Client: My target is a PIN domain-containing protein from Halobacteria: MYVDTDVVLAVLKADDWLSSAVDLEKIPDPKTSVATCIEVQYAMQDEWDRERRTTVHEQLADEGVQLVPLRFEHIDAGSTLQRAYERLNLFDAVHLGVATVLDETVVSTDTLYPEIQEIEHIDPRDLE

The starting binder is an antibody Fv, numbered sequentially along each chain: VH: EVTLKESGPALVKPTQTLTLTCTFSGFSFFFRLIDAGWIRQPPGKALEWLANIDVPQLEAYNPSLKNRLTISKDTSKNQVVLTMTNMDPVDTATYYCARILSNYLAVWGQGTMVTVSS VL: DIQMTQSPSSLSASVGDRVTITCLASEDIDDKLAWYQQKPGKAPKLLIYAADKLQSGVPSRFSGSGSGTDYTLTISSLQPEDFATYYCQQSESPLFTFGGGTKVEIK

In silico complex, binder last:
């Protein structure tokens, strides 16, 4: 399954009281992309120190999440979705582009993703 | 610069449901990744925390009010929404939304006055 | 629930005075404490986070100290713009709690 940045942040930000909200053990073969590292670095610039922001790839590896390198075909697939769905922003388009090329179900709490017909989506809170 | 604005002032009758929205501006690409909360302050009284919503959508509620509160996030509108049921005159207060950074209330809205009376 | 006891509830001081406000937590909060300033008719403003870290743009006359259950906000030389109500808040628990507030008034 392809995990979106919100799921990754839930795992990486979790202290003892947040750690029960998302269980990676329930996500088979978890994958994300290099775009997630970029998004985390920008999103956490006011919360995390420089070392923590620049080691996201190591933190993901420690959690057993595979990092997929970005390729041209991912961007092209994302751009096609962005033209079809005006409300997709840049990072949404990249994540969904990667998931489309890999033919992976997207794990995210984003309320827009269920409306995108080209993508299989599941909310991580609905996983058994 | 991120700014927050609560929905405008409200007059609510006892037993009605209050719905407040907090609109985030200046922060479009990363709104889905923000943490936010709601706080209220009765006139002349102390701050009272109501609810948080943390990424991915972890909700926490003030235990004294938990059965009356619902917090949610609308990422398509950059809004955090608070719903409070069965309003009573003691709930008359200024309601604030806030952006949470590392579990601190780093950026606050201006606040909106909610008056509960017949 | 972690209870926060803030003292004093009010104080009177003159410009240039050193002011000390205390918060006592009902259990160890591991420095997960913030201080807020609120002026009349305005939203609160974050001053101090993580017990002793100064928020950007906050004057250096404000400082935080303490550990465990006992925390202190100090204003080293009170200025006219510092007359406000101050609140502490713990974040060790996901159920945030505030102190009762300390109103700092002109003498």
């Amino acid at each position: 399954m392809y995990v979106d940045t919100d799921v990754v942040l839930a795992v990486l930000k979790a202290d003892d009281w947040l750690s029960s909200a998302v269980d990676l053990e329930k996500i088979p073969d978890p994958k994300t992309s290099v775009a997630t590292c970029i998004e985390v670095q920008y999103a956490m610039q006011d919360e995390w120190d420089r070392e923590r922001r620049t080691t996201v790839h190591e933190q993901l590896a420690d959690e057993g999440v595979q990092l997929v390198p970005l390729r041209f075909e991912h961007i092209d697939a994302g751009s096609t979705l962005q033209r079809a769905y005006e409300r997709l922003n840049l990072f949404d388009a990249v994540h969904l582009g990667v998931a489309t090329v890999l033919d992976e179900t997207v794990v995210s709490t984003d309320t827009l993703y269920p409306e995108i017909q080209e993508i299989e989506h599941i909310d991580p809170r609905d996983l058994e | 610069e991120v700014t927050l604005k609560e929905s405008g002032p409200a007059l609510v009758k006892p037993t009605q449901t209050l719905t407040l929205t907090c609109t985030f501006s200046g922060f479009s690409f990363f709104f889905r990744l923000i943490d936010a909360g709601w706080i209220r302050q009765p006139p002349g009284k102390a701050l009272e925390w109501l609810a948080n919503i943390d990424v991915p959508q972890l909700e926490a509620y003030n235990p004294s009010l938990k059965n009356r509160l619902t917090i949610s996030k609308d990422t398509s509108k950059n809004q955090v929404v608070l719903t409070m049921t069965n309003m009573d005159p003691v709930d008359t207060a200024t309601y604030y939304c806030a952006r949470i950074l590392s579990n601190y209330l780093a950026v606050w809205g201006q606040g909106t006055m909610v008056t509960v009376s017949s | 629930d972690i209870q926060m006891t803030q003292s004093p509830s009010s104080l009177s001081a003159s410009v240039g005075d050193r002011v000390t406000i205390t918060c006592l937590a009902s259990e160890d909060i591991d420095d997960k404490l913030a201080w807020y300033q609120q002026k009349p008719g305005k939203a609160p403003k974050l001053l101090i986070y993580a017990a002793d870290k100064l928020q950007s743009g906050v004057p250096s006359r404000f400082s935080g100290s303490g550990s465990g259950t006992d925390y202190t906000l100090t204003i080293s030389s009170l200025q006219p713009e510092d007359f406000a109500t101050y609140y502490c808040q713990q974040s060790e628990s996901p159920l945030f709690t505030f102190g009762g507030g300390t109103k700092v008034e002109i003498k």

What is the site like?

Consultant: It is largely helical and rich in acids, including target D4, D6, E39, D46, E47, D92 and D110. The target also offers basic K13 and R125, and nonpolar residues such as A10, W17, L18 and V22. Every structure here is modeled, and every binding effect is predicted rather than measured.

Client: What does heavy L33K, in CDR-H1, do?

Consultant: Predicted binding is reduced relative to the start. A hydrophobic side chain becomes a charged one, but neither design has a reliable placement on the target, so contacts cannot explain the result.

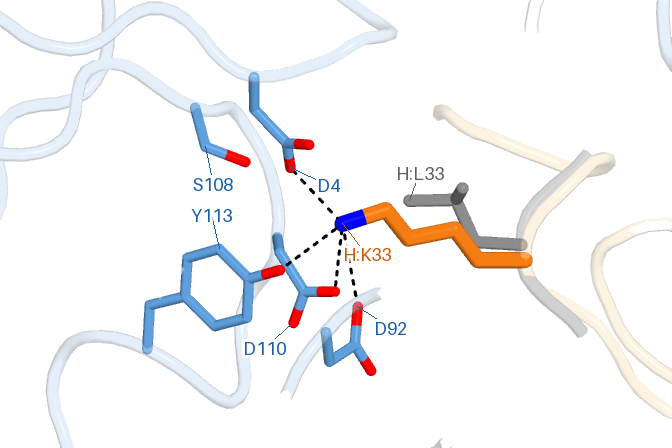
Heavy L33K near target D4, D92 and D110, with the old binder laid onto the new pose, the old side chain gray, the new one orange and target residues blue. In every panel, a dashed line is a polar contact in that particular model; the discussion ignores those that don't recur across predictions.

Client: And its neighbor, heavy R32N?

Consultant: This mutant is predicted to bind worse. Losing a positive charge could be costly against an acidic site, though that is only an inference while both poses are uncertain.

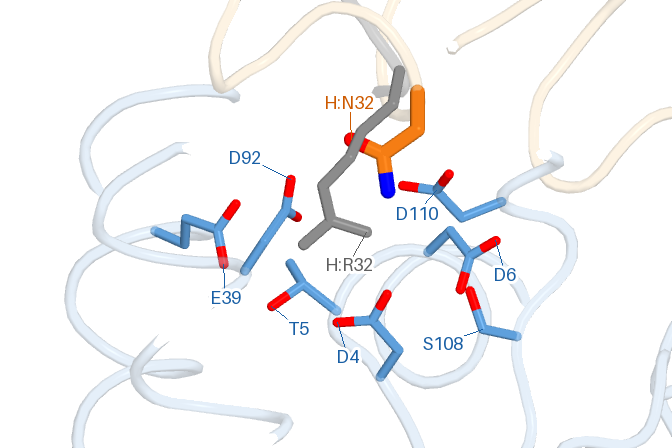
Heavy R32N with target D4, D6, E39, D92 and D110.

Client: What about heavy F29I in the same loop?

Consultant: The predicted effect is negative. Isoleucine keeps the hydrophobic character and gives up the aromatic ring, but there is no dependable pose to show what either touches.

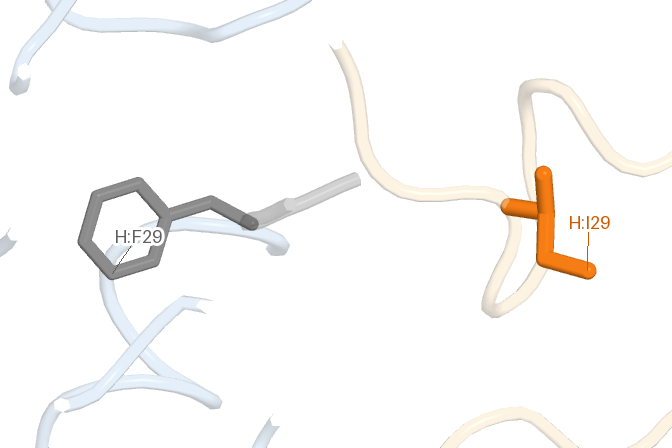
Heavy F29I, with the old binder laid onto the new pose and no target residue close enough to draw.

Client: How does heavy R99N, in CDR-H3, fare?

Consultant: Predicted affinity decreases. A long cationic side chain becomes a short neutral amide, and the interface remains too uncertain to identify a lost partner.

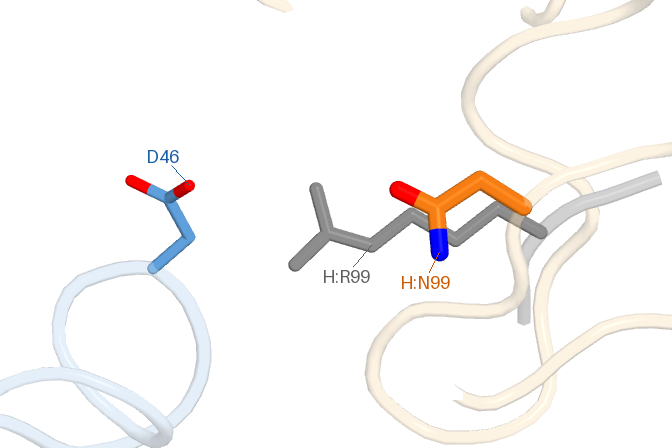
Heavy R99N with target D46.

Client: What happens with heavy F29V?

Consultant: It is inferior to the start by the score. Valine and isoleucine are both smaller than phenylalanine and branch near the backbone, so this position may prefer a larger, flat side chain. The poses are too doubtful to confirm that.

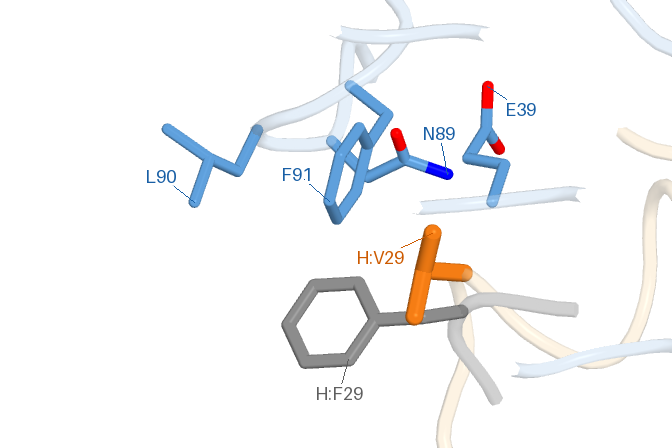
Heavy F29V with target E39, N89, L90 and F91.

Client: And heavy S102I, in CDR-H3?

Consultant: Predicted binding is reduced, so the start remains the current lead. A small hydroxyl side chain gives way to a bulkier hydrocarbon, again without trustworthy contacts to interpret.

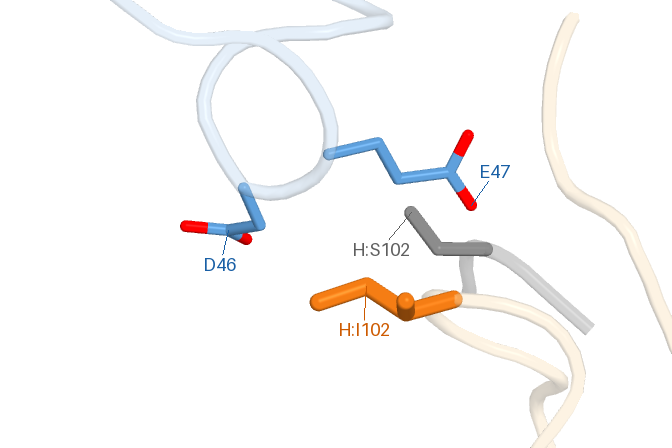
Heavy S102I with target D46 and E47.

Client: What does heavy D54F, in CDR-H2, do?

Consultant: Predicted binding is greatly improved, and this mutant becomes the current lead. The binder now takes a well-defined position, with heavy F54 against target W17. A phenyl ring suits the broad surface of tryptophan, and removing a negative charge may also ease the approach to an acidic target.

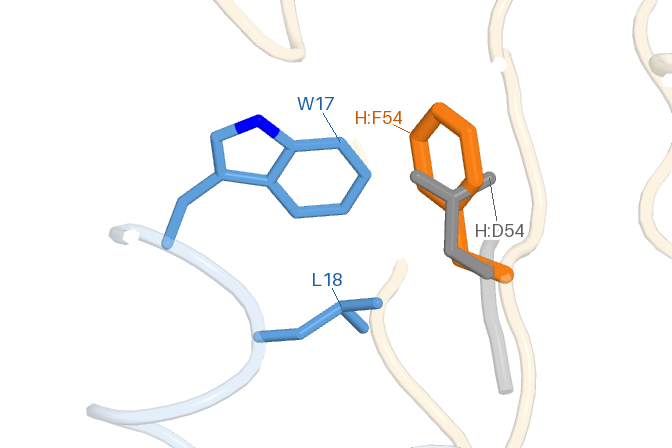
Heavy D54F with target W17 and L18.

Client: On that background, what about heavy D35G?

Consultant: Predicted affinity decreases sharply. In the current lead, heavy D35 of CDR-H1 forms a salt bridge with target K13, whereas the mutant has no settled pose. Glycine cannot supply that charge pair and may also loosen the backbone.

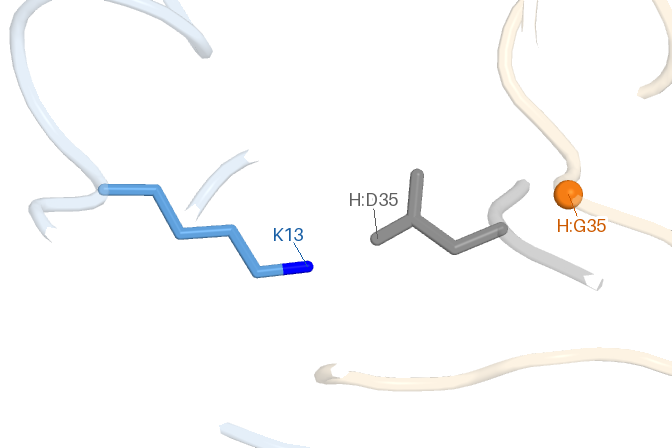
Heavy D35G with target K13.

Client: How does heavy R99Q/S102T compare?

Consultant: It is predicted to bind worse than the current lead. Heavy R99 forms a salt bridge with target D46, while Q99 finds no lasting partner. Heavy T102 keeps the backbone hydrogen bond that serine makes to target E47 and adds packing there.

Elsewhere, heavy F30 and L58 gain contact with target A43 and L18, respectively. However, heavy N103 loses its hydrogen bond to target D15, and heavy D35 comes near the like charge of target E47. The lost salt bridge is a plausible cause, but the two substitutions are not separated here.

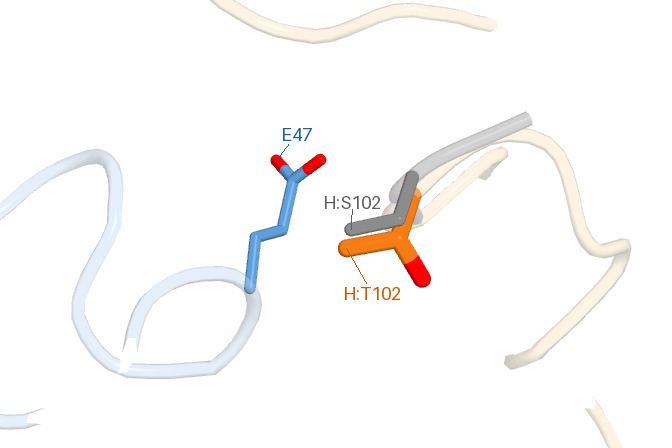
Heavy S102T with target E47.

Client: And heavy L101D, also in CDR-H3?

Consultant: The predicted effect is strongly negative. Leucine lies against target D46 and E47, and with aspartate the binder can no longer be placed reliably. The substitution probably trades useful packing for repulsion between carboxylates.

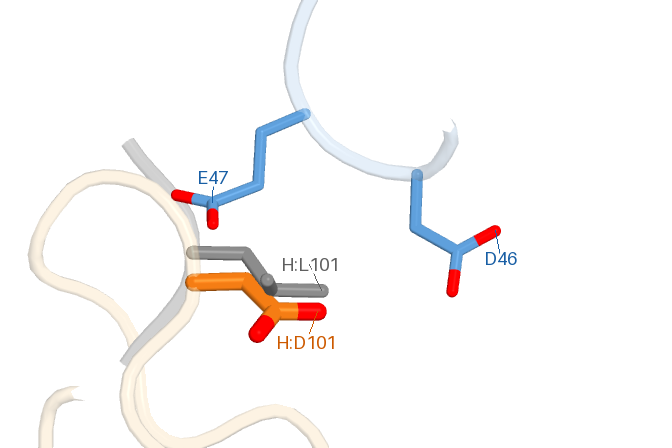
Heavy L101D with target D46 and E47.

Client: What about heavy P56Y, in CDR-H2?

Consultant: Predicted affinity increases, so Y56 joins F54 in the current lead's heavy chain. Proline touches target D6, A10, V22 and T109, with a backbone hydrogen bond to T109. Tyrosine gives up that bond and the D6 contact, but also reaches target V7, A21, P124 and R125.

Heavy F30 gains packing with target A43, and heavy V55 with target L18. The broader packing seems to outweigh both the lost bond and a closer approach of heavy D35 to target E47.

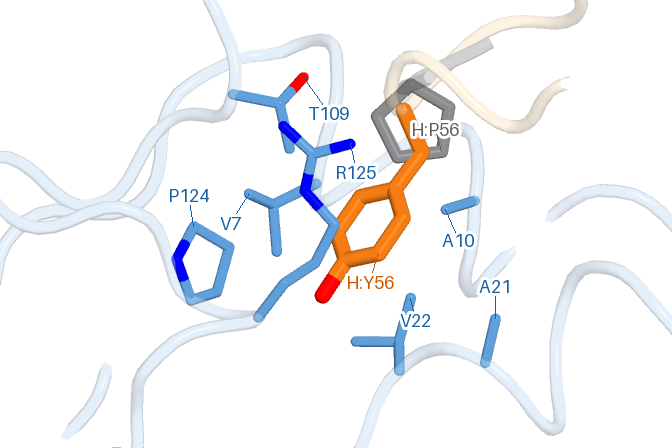
Heavy P56Y with target V7, A10, A21, V22, T109, P124 and R125.

Client: What does heavy F30N/Y56I do?

Consultant: This mutant is predicted to bind better, and both substitutions pass into the current lead. Heavy F30 rests against target Y42 and A43, whereas N30 only grazes target E39, N89 and D92. Heavy I56 loses tyrosine's packing with target A21, P124 and R125, keeps V7, A10, V22 and T109, and adds D6, L18 and a backbone hydrogen bond to R125.

Their neighbors shift too. Heavy R32 trades a salt bridge with target E39 for one with D6, heavy F29 moves from target F91 to A43, and heavy V55 from target D6 to A10. The two loops may sit more snugly, but neither substitution can take the credit alone.

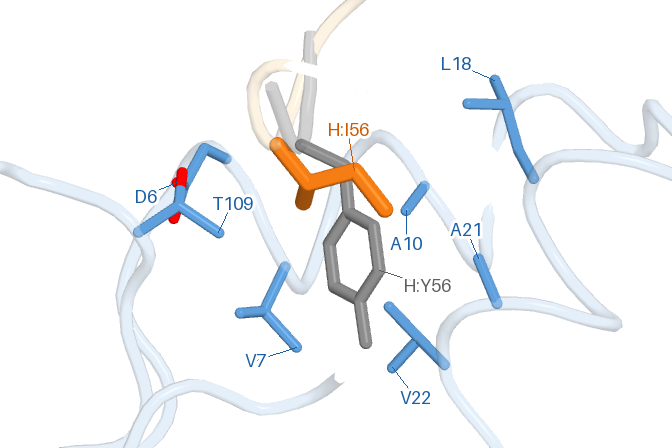
Heavy Y56I with target D6, V7, A10, L18, V22 and T109.

Client: How about heavy R32Y/L58F?

Consultant: It is far inferior by the score. In the current lead, heavy R32 makes salt bridges with target D4, D6, D92 and D110, while heavy L58 leans on target W17 and L18. The mutant's placement is uncertain. Removing the cation from that acidic cluster is a likely cause, though crowding by phenylalanine could contribute.

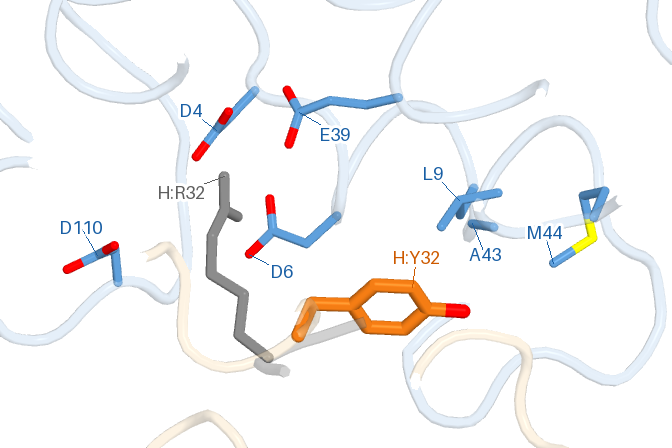
Heavy R32Y with target D4, D6, L9, E39 and D110.

Client: And heavy R32P by itself?

Consultant: Predicted binding is greatly reduced. Arginine's bridges to the target aspartates are no longer possible, and no convincing pose remains. This supports a need for positive charge here, although proline may also distort CDR-H1.

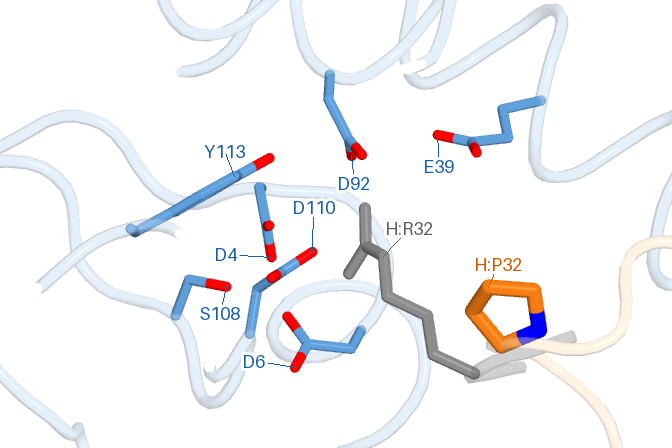
Heavy R32P laid onto the earlier design's pose, with target D4, D6, D92 and D110.

Client: What does light E92I, in CDR-L3, do?

Consultant: Predicted binding is essentially unchanged, and the current lead keeps its glutamate. Either side chain only brushes target W17, which may be why swapping charge for hydrocarbon matters so little.

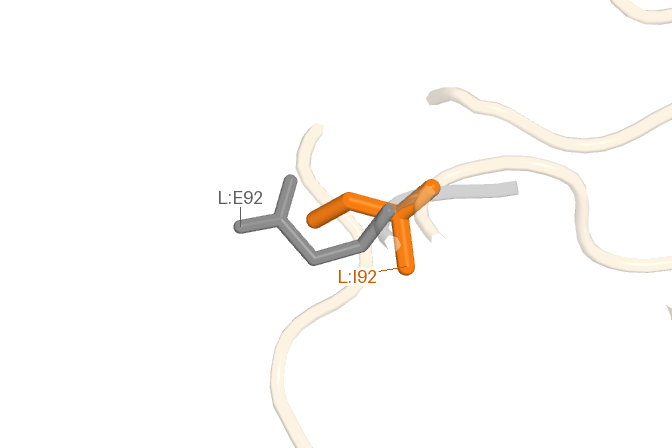
Light E92I, with no target residue close enough to draw.

Client: And heavy I56W?

Consultant: That mutant is predicted to bind much worse. Tryptophan adds packing with target A21, P124 and R125, but loses isoleucine's contacts with V7 and L18 and its backbone hydrogen bond to R125. New packing of heavy R32, V55 and L58 against target D110, D6 and A21, respectively, does not compensate. Since tyrosine is favored over proline, a ring is evidently acceptable here; the larger indole may simply fit poorly.

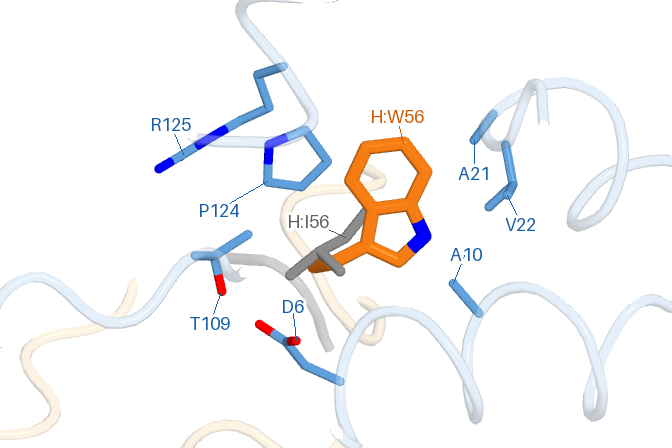
Heavy I56W with target D6, A10, A21, V22, T109, P124 and R125.

Client: Which design ranks highest overall?

Consultant: The one carrying heavy F30N/D54F/P56I, which is predicted to bind far better than the start and has a confidently modeled interface: VH: EVTLKESGPALVKPTQTLTLTCTFSGFSFNFRLIDAGWIRQPPGKALEWLANIFVIQLEAYNPSLKNRLTISKDTSKNQVVLTMTNMDPVDTATYYCARILSNYLAVWGQGTMVTVSS VL: DIQMTQSPSSLSASVGDRVTITCLASEDIDDKLAWYQQKPGKAPKLLIYAADKLQSGVPSRFSGSGSGTDYTLTISSLQPEDFATYYCQQSESPLFTFGGGTKVEIK

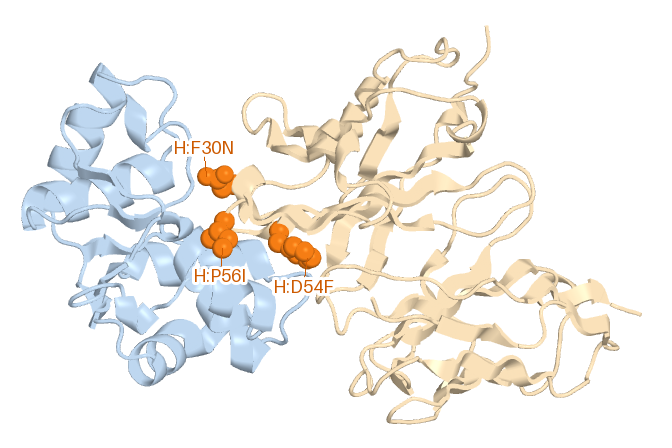
The whole complex, with the target pale blue, the binder pale orange and the heavy F30N/D54F/P56I side chains as orange spheres.

Client: So what does this target want from a binder?

Consultant: The predictions favor an interface carried by the heavy chain, combining matched charges with fitted hydrophobic packing. For charge, they favor arginine at heavy 32 among target D4, D6, D92 and D110, aspartate at heavy 35 opposite target K13, and probably arginine at heavy 99 opposite target D46.

For packing, they favor phenylalanine at heavy 54 against target W17, and a hydrophobic residue at heavy 56 near target V7, A10 and V22, with isoleucine ranking highest when paired with heavy N30. They also favor keeping heavy F29 against target Y42 and A43, heavy L33 against target L9 and A43, and uncharged heavy L101 and S102 beside target E47.

They argue against acids at heavy 54 or 101, tryptophan at heavy 56, and removing the salt-bridging side chains. Light 92, at the edge of the interface, appears more tolerant.